# Designing a minibinder against phthalate dioxygenase reductase

The target was phthalate dioxygenase reductase from Actinomycetes, possibly a single domain of the enzyme.

Target sequence: MSSTKPETTGNGTGNKPFSVYLALSEKEYEVPADKSILKVLEEAGESVISSCQEGTCGTCETPVLSGTVDHRCRVLDDEEREANDTMMICVSRACGNRLELDM

The site lay mostly on loops, with some strand and helix. It included the stretch from S47 to S51, a strand running from E61 to P63, an acidic region around D77 and E80, and the end of the chain.

The binder was a helical protein of 74 residues, which at first could not be placed on the target with confidence.

Starting sequence: SRYAYREMKRYYHRFLKKYIPDQKIKADIFMEFRKYRYDPRRALYVFEDFVNNYLPHNSEALRYLRIARALVLQ

Predicted structure:
Amino acid sequence: MSSTKPETTGNGTGNKPFSVYLALSEKEYEVPADKSILKVLEEAGESVISSCQEGTCGTCETPVLSGTVDHRCRVLDDEEREANDTMMICVSRACGNRLELDM
Amino acid sequence: SRYAYREMKRYYHRFLKKYIPDQKIKADIFMEFRKYRYDPRRALYVFEDFVNNYLPHNSEALRYLRIARALVLQ
Repeated sequence: MSSTKPETTGNGTGNKPFSVYLALSEKEYEVPADKSILKVLEEAGESVISSCQEGTCGTCETPVLSGTVDHRCRVLDDEEREANDTMMICVSRACGNRLELDM
Repeated sequence: SRYAYREMKRYYHRFLKKYIPDQKIKADIFMEFRKYRYDPRRALYVFEDFVNNYLPHNSEALRYLRIARALVLQ
């Protein structure tokens, strides 16, 4: 009874921790593998825009100033994803170890 | 162009977060703006409408509106 289909990306979900720097607030936050950027920022008291929190409505879209986004939303098209200048902070993460957001 | 919309989005996002405390109102206003992500002239109208209704005397908002108009209309 030991055979199950394993999760094979990152911590089993494809998540790695990373840091996010908020350029306007001048604050940096660590985003653990088990929390979204949105959740971390809400818990810290940062002003965020969100509605569905599932990456389907677009309300959590936040401009990206630097770093490479690991896009996981269902709203951005391929051109928007490749531009790497915006992200859905409710579900998307970083490819590297740091993102800088225009917030 | 995509460049004009992208720059307007940065400023619009900043002003919504700074000046509009109600989360639902912020989300609704931003979603209206996003409808026109491929139509910079209409996106400009949304931005202008926002400034005129919520920040009509805010010099920072008015300056960015002038910049946005230059990006879109020129």

All structures and binding outcomes here are computer predictions, and none was measured. Each mutant was made from the best design so far, the incumbent, and compared with it. Swaps are always in the binder.

## 1. F30->P and R37->N

The swaps F30->P, in helix 2, and R37->N, in a loop, were modeled together and appeared to impair binding. Neither design had a reliable pose, so contacts offered no explanation. Proline tends to disrupt helices, but its effect could not be separated from that of the other swap.

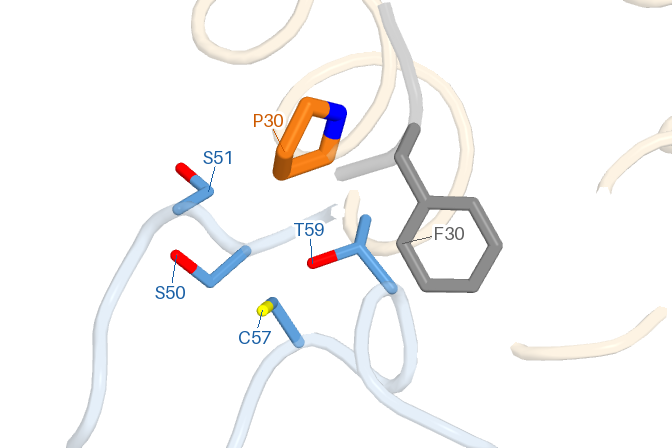
F30->P near target S50, S51, C57 and T59, with the old binder laid onto the new pose, the old side chain gray, the new one orange and target residues blue. Throughout, dashed lines are the polar contacts of just the one model drawn; some don't hold up in repeat predictions, and the text doesn't count them.

## 2. R34->A

When R34->A was modeled in helix 2, the complex was destabilized. The swap removed a long, positively charged side chain, but with both poses uncertain, no particular contact could be blamed. The starting design remained the incumbent.

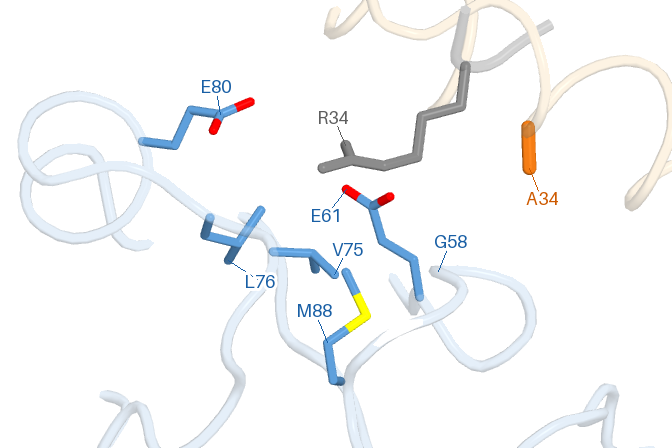
R34->A with target G58, E61, V75 and E80.

## 3. K9->F

The binder bearing K9->F, in helix 1, was predicted to engage the target far more tightly than the incumbent did. A well-defined pose emerged, with F9 resting against target E61 and P63. An aromatic ring suits the nonpolar face of a proline and the carbon stem of a glutamate, so it probably anchored the helix better than a flexible, charged lysine. This mutant became the incumbent.

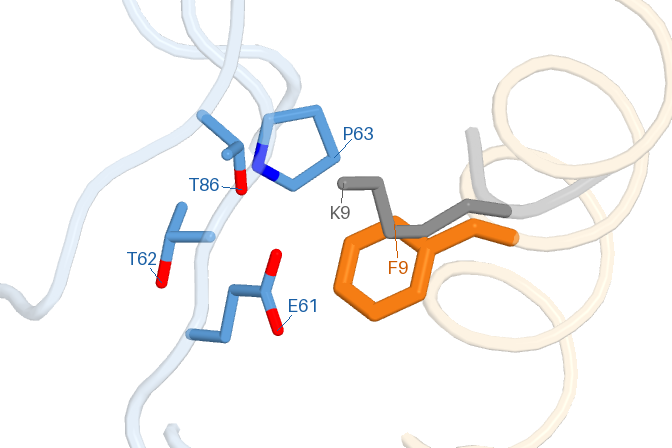
K9->F with target E61, T62, P63 and T86.

## 4. R34->K

The swap R34->K appeared to leave modeled binding about the same. R34 had lain against target G58 and formed a salt bridge with E61. Lysine kept that bridge and hydrogen-bonded to the G58 backbone, although some contacts elsewhere faded, including the hydrogen bond from binder Y38 to target E80. Either positive side chain seemed to serve, and arginine stayed.

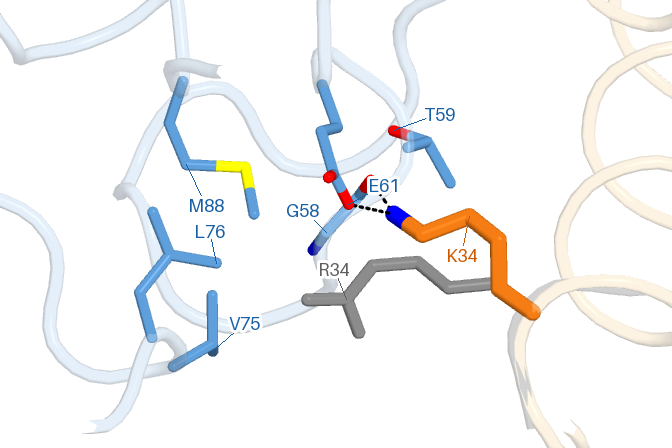
R34->K with target G58, T59, E61 and V75.

## 5. Q23->E and R34->W

When Q23->E and R34->W were modeled together in helix 2, the complex was greatly destabilized. Q23 had only grazed target V48, while R34 had paired with E61; the mutant had no dependable pose. Replacing that salt bridge with a bulky ring could have been costly, as could adding negative charge against an acidic target, but neither swap was tested alone.

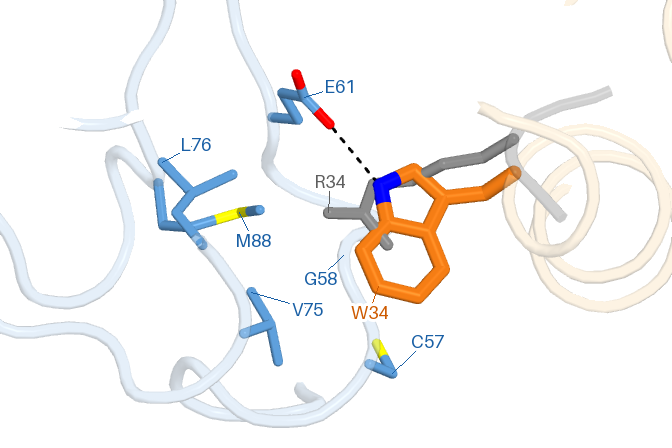
R34->W with target G58, E61, V75 and L76.

## 6. M31->R

With M31->R in helix 2, the binder was predicted to hold the target less tightly than the incumbent did. Methionine had fitted against target G58 and T59, whereas arginine merely brushed S51, C57 and T59. Neighboring contacts shifted too, and binder R34 left G58. This uncharged patch apparently suited a nonpolar side chain better than a charge with no partner.

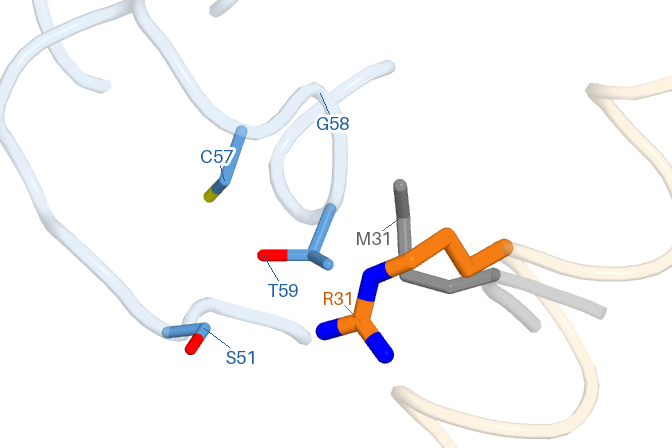
M31->R with target S51, C57, G58 and T59.

## 7. F9->Y

Modeling F9->Y suggested impaired binding. Tyrosine kept the ring's contacts with target E61 and P63 and added hydrogen bonds to T86 and the T62 backbone, while binder R2 switched its salt bridge from D85 to E80. These contacts did not readily explain the loss. Perhaps the new bonds failed to repay the cost of stripping water from the hydroxyl.

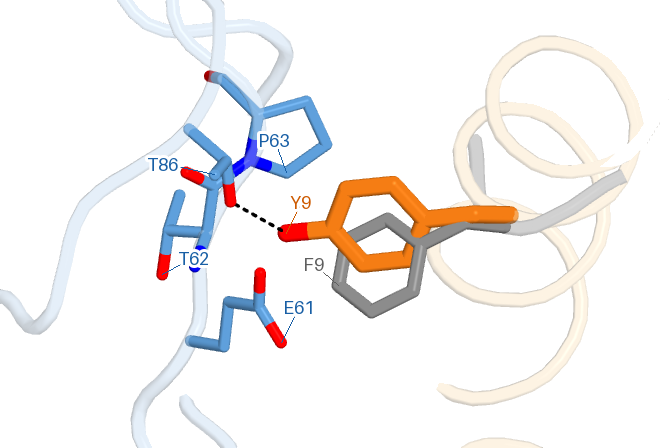
F9->Y with target E61, T62, P63 and T86.

## 8. Q23->E and R37->F

When Q23->E and R37->F were modeled, the complex was strongly destabilized and its pose became uncertain. Q23 had made only glancing contact with target V48, but loop residue R37 had formed a salt bridge with E80, which phenylalanine cannot do. Q23->E also appeared in mutant 5, making it a suspect, though each time an arginine was lost alongside it.

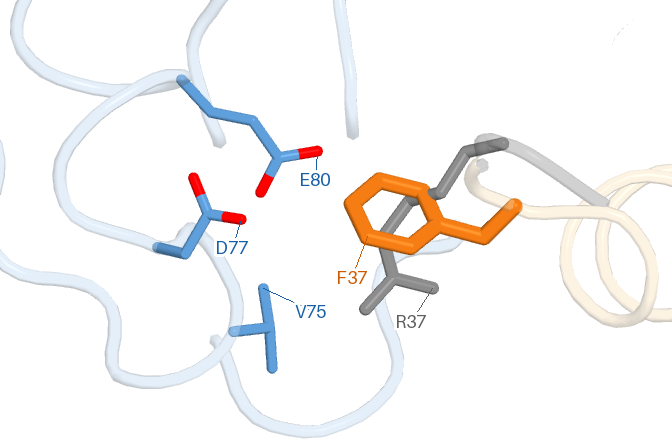
R37->F near target V75, D77 and E80, with the mutant laid onto the earlier design's pose.

## 9. F9->L and R10->E

The binder carrying F9->L and R10->E was predicted to engage the target far less tightly than the incumbent did. Both original helix 1 residues had leaned on target P63, and the mutant could no longer be placed reliably. Leucine lacks the flat ring, and glutamate may have been repelled by nearby target D102. Either change, or both, could have been responsible.

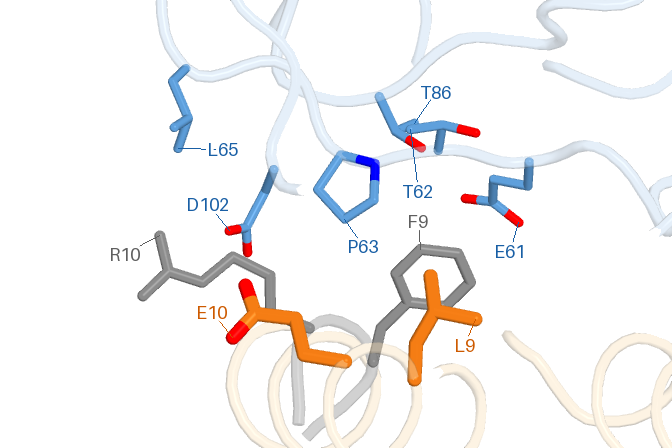
F9->L and R10->E with target E61, P63, T86 and D102.

## 10. K26->Y

The modeled swap K26->Y, in helix 2, appeared to impair binding severely. Lysine had lain along target I49 and hydrogen-bonded to the V48 backbone; tyrosine kept only the I49 contact. Binder L16 also lost I49, and M31 lost T59. The rigid ring may have unsettled its neighbors where a slender side chain had fitted.

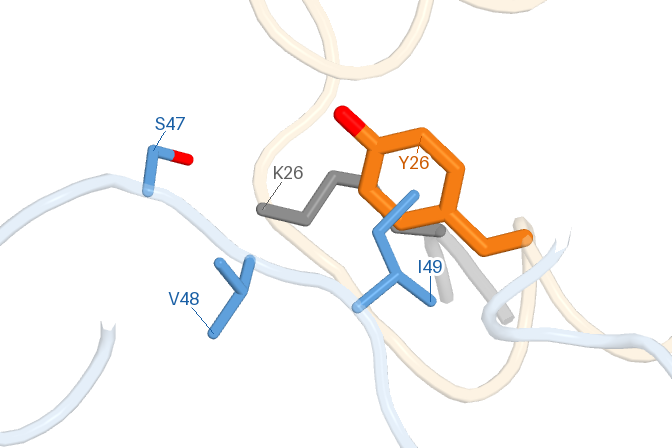
K26->Y with target S47, V48 and I49.

## 11. K24->R and E48->R

When K24->R in helix 2 and E48->R in helix 3 were modeled, the complex was destabilized. Neither position touched the target consistently, before or after, so contacts did not explain the result. Adding positive charge away from the interface brought no predicted benefit here, despite the acidic target.

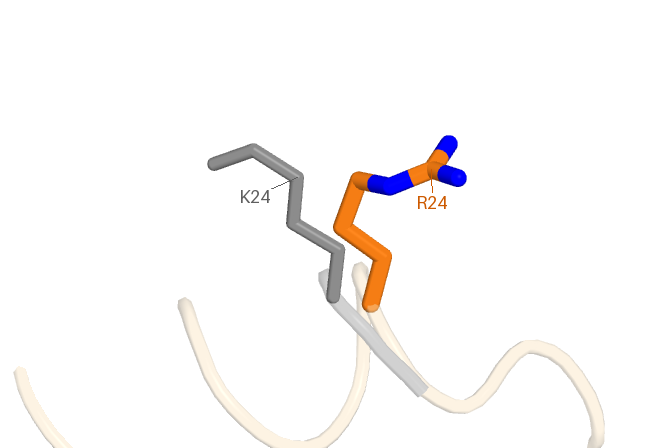
K24->R, with no target residue close enough to be drawn.

## 12. F30->Q

The binder bearing F30->Q was predicted to engage the target about as tightly as the incumbent did. Phenylalanine had covered target I49 and T59, whereas glutamine hydrogen-bonded to the T59 backbone. Binder A27 gained contact with T59 and R34 with V75, while K26 lost its bond to V48. Gains and losses seemingly balanced, suggesting that a ring was not essential here. The swap was not kept.

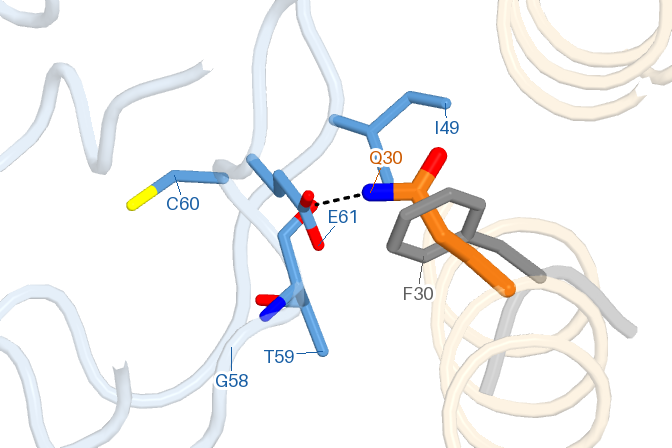
F30->Q with target I49, G58, T59 and E61.

## 13. K17->R

Modeled in helix 1, K17->R appeared to enhance binding. Lysine had rested on target S47 and I49. Arginine kept those contacts, reached M103 and hydrogen-bonded to the D102 backbone, while its own backbone bonded to S47. Its longer reach and broad guanidinium group probably let it span the gap between the loop and the end of the target chain. The new incumbent carried K9->F and K17->R.

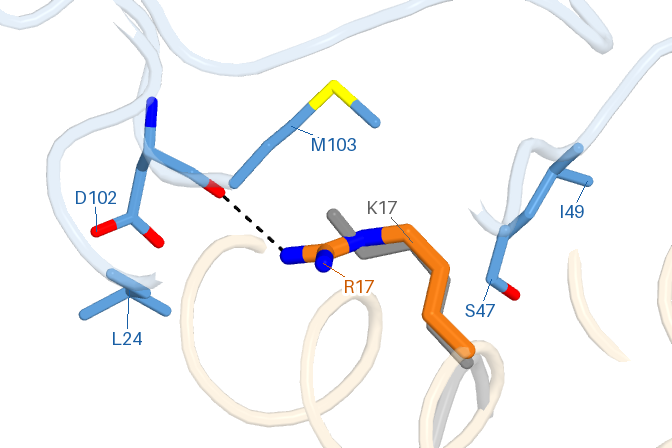
K17->R with target S47, I49, D102 and M103.

## 14. R10->H and R17->Y

When R10->H and R17->Y were modeled, the complex was greatly destabilized. Histidine stayed on target P63 and hydrogen-bonded to the D85 backbone, but R10's salt bridge with D102 was gone. Tyrosine contacted V48, I49 and M103, yet lacked R17's bonds to S47 and D102. Binder R2 and R6 also found new acidic partners. Losing the hold on D102 was a plausible cause, though the blame could not be divided between the swaps.

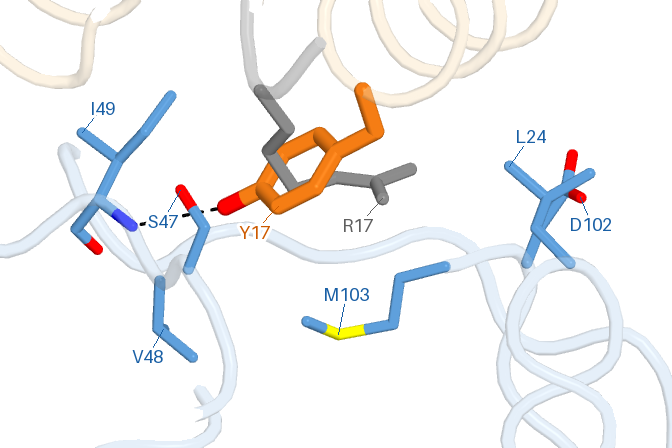
R17->Y with target S47, V48, I49, D102 and M103.

## 15. K26->A

With K26->A, the binder was predicted to engage the target less tightly than the incumbent did. In the incumbent, lysine had hydrogen-bonded to target S47 and the V48 backbone while lying along I49. Alanine hardly reached I49, and binder F30 slipped off that residue too. Together with mutant 10, this suggested that the position needed a side chain both long and flexible.

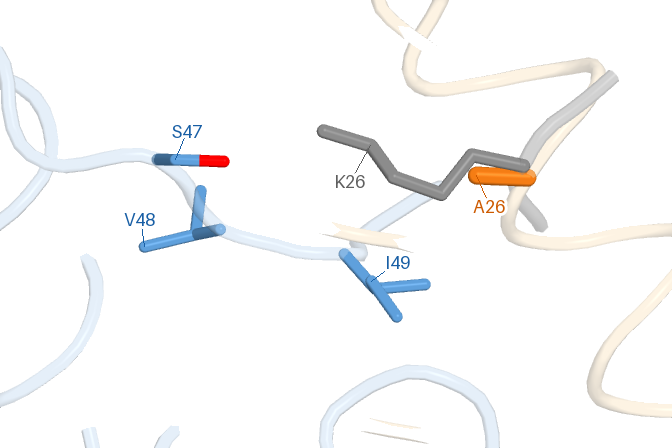
K26->A with target S47, V48 and I49.

## 16. M8->I and F30->M

The pair M8->I and F30->M appeared to enhance binding in the model. Position 8, in helix 1, made no lasting target contact with either residue. M30 kept phenylalanine's contacts with target I49 and T59 and extended to E61. Binder A27 settled against T59, and R34 gained V75 and a salt bridge with E80. K26 lost its hydrogen bonds but stayed on I49, so those bonds were apparently dispensable.

Flexible methionine may have let helix 2 seat better, but an indirect effect of M8->I could not be excluded. Both swaps were carried into the new incumbent.

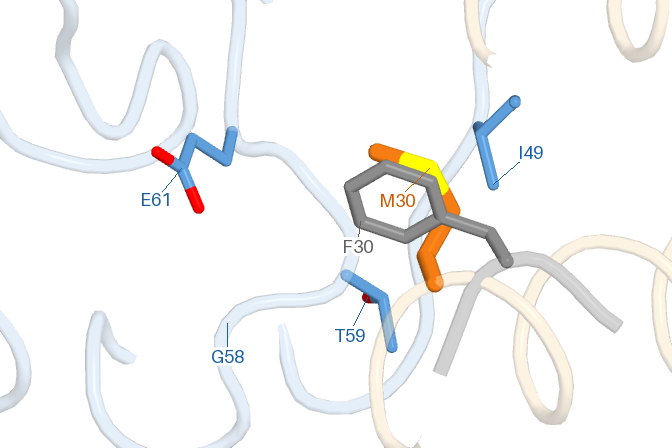
F30->M with target I49, G58, T59 and E61.

## 17. I67->L

When I67->L was modeled in helix 4, the complex was essentially unaffected. Neither residue was in regular contact with the target, and exchanging similar nonpolar side chains there seemed to matter little. Isoleucine stayed.

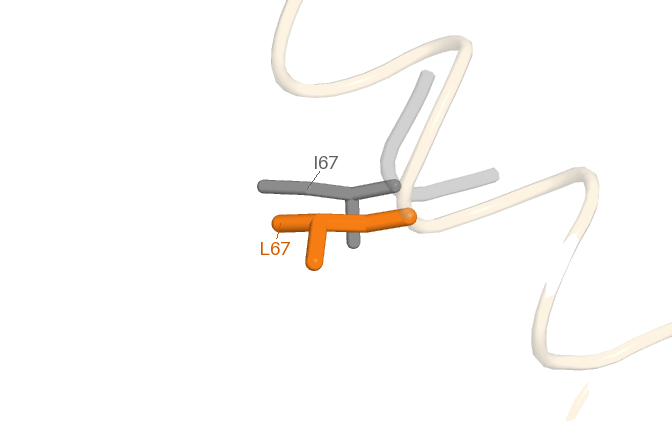
I67->L, with no target residue near enough to be drawn.

## The final design and what the target wants

The best design overall was mutant 16, carrying M8->I, K9->F, K17->R and F30->M. It had a confidently modeled interface and was predicted to bind far better than the start.

Final sequence: SRYAYREIFRYYHRFLRKYIPDQKIKADIMMEFRKYRYDPRRALYVFEDFVNNYLPHNSEALRYLRIARALVLQ

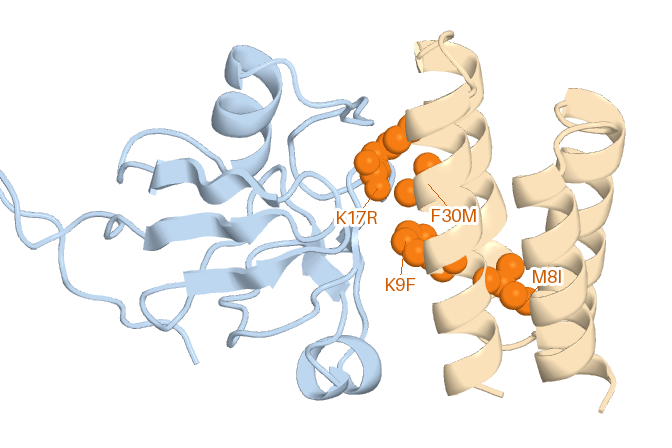
The whole final complex, with the target pale blue, the binder pale orange and the side chains that differ from the start as orange spheres.

Helices 1 and 2 and the following loop carried the interface. The predictions favored phenylalanine at binder position 9, against target E61 and P63, and arginine at 17, spanning S47 and I49 to D102 and M103. Around target I49 and T59, they favored long, flexible side chains: lysine at 26, methionine at 31 and, less certainly, methionine at 30, where glutamine had also matched phenylalanine.

The favored design also set positive charges against the target's acidic residues. Binder R2 paired with D85, R6 with E61, R10 and R14 with D102, R34 with E61 and E80, and R37 with E80. Lysine was tolerated at 34, while R2, R6 and R14 were never swapped.

The predictions argued against tyrosine at 9, tyrosine or alanine at 26, arginine at 31 and alanine at 34. On the weaker evidence of paired swaps, they also discouraged proline at 30, glutamate at 23, and giving up the positive charge at 10, 17 or 37.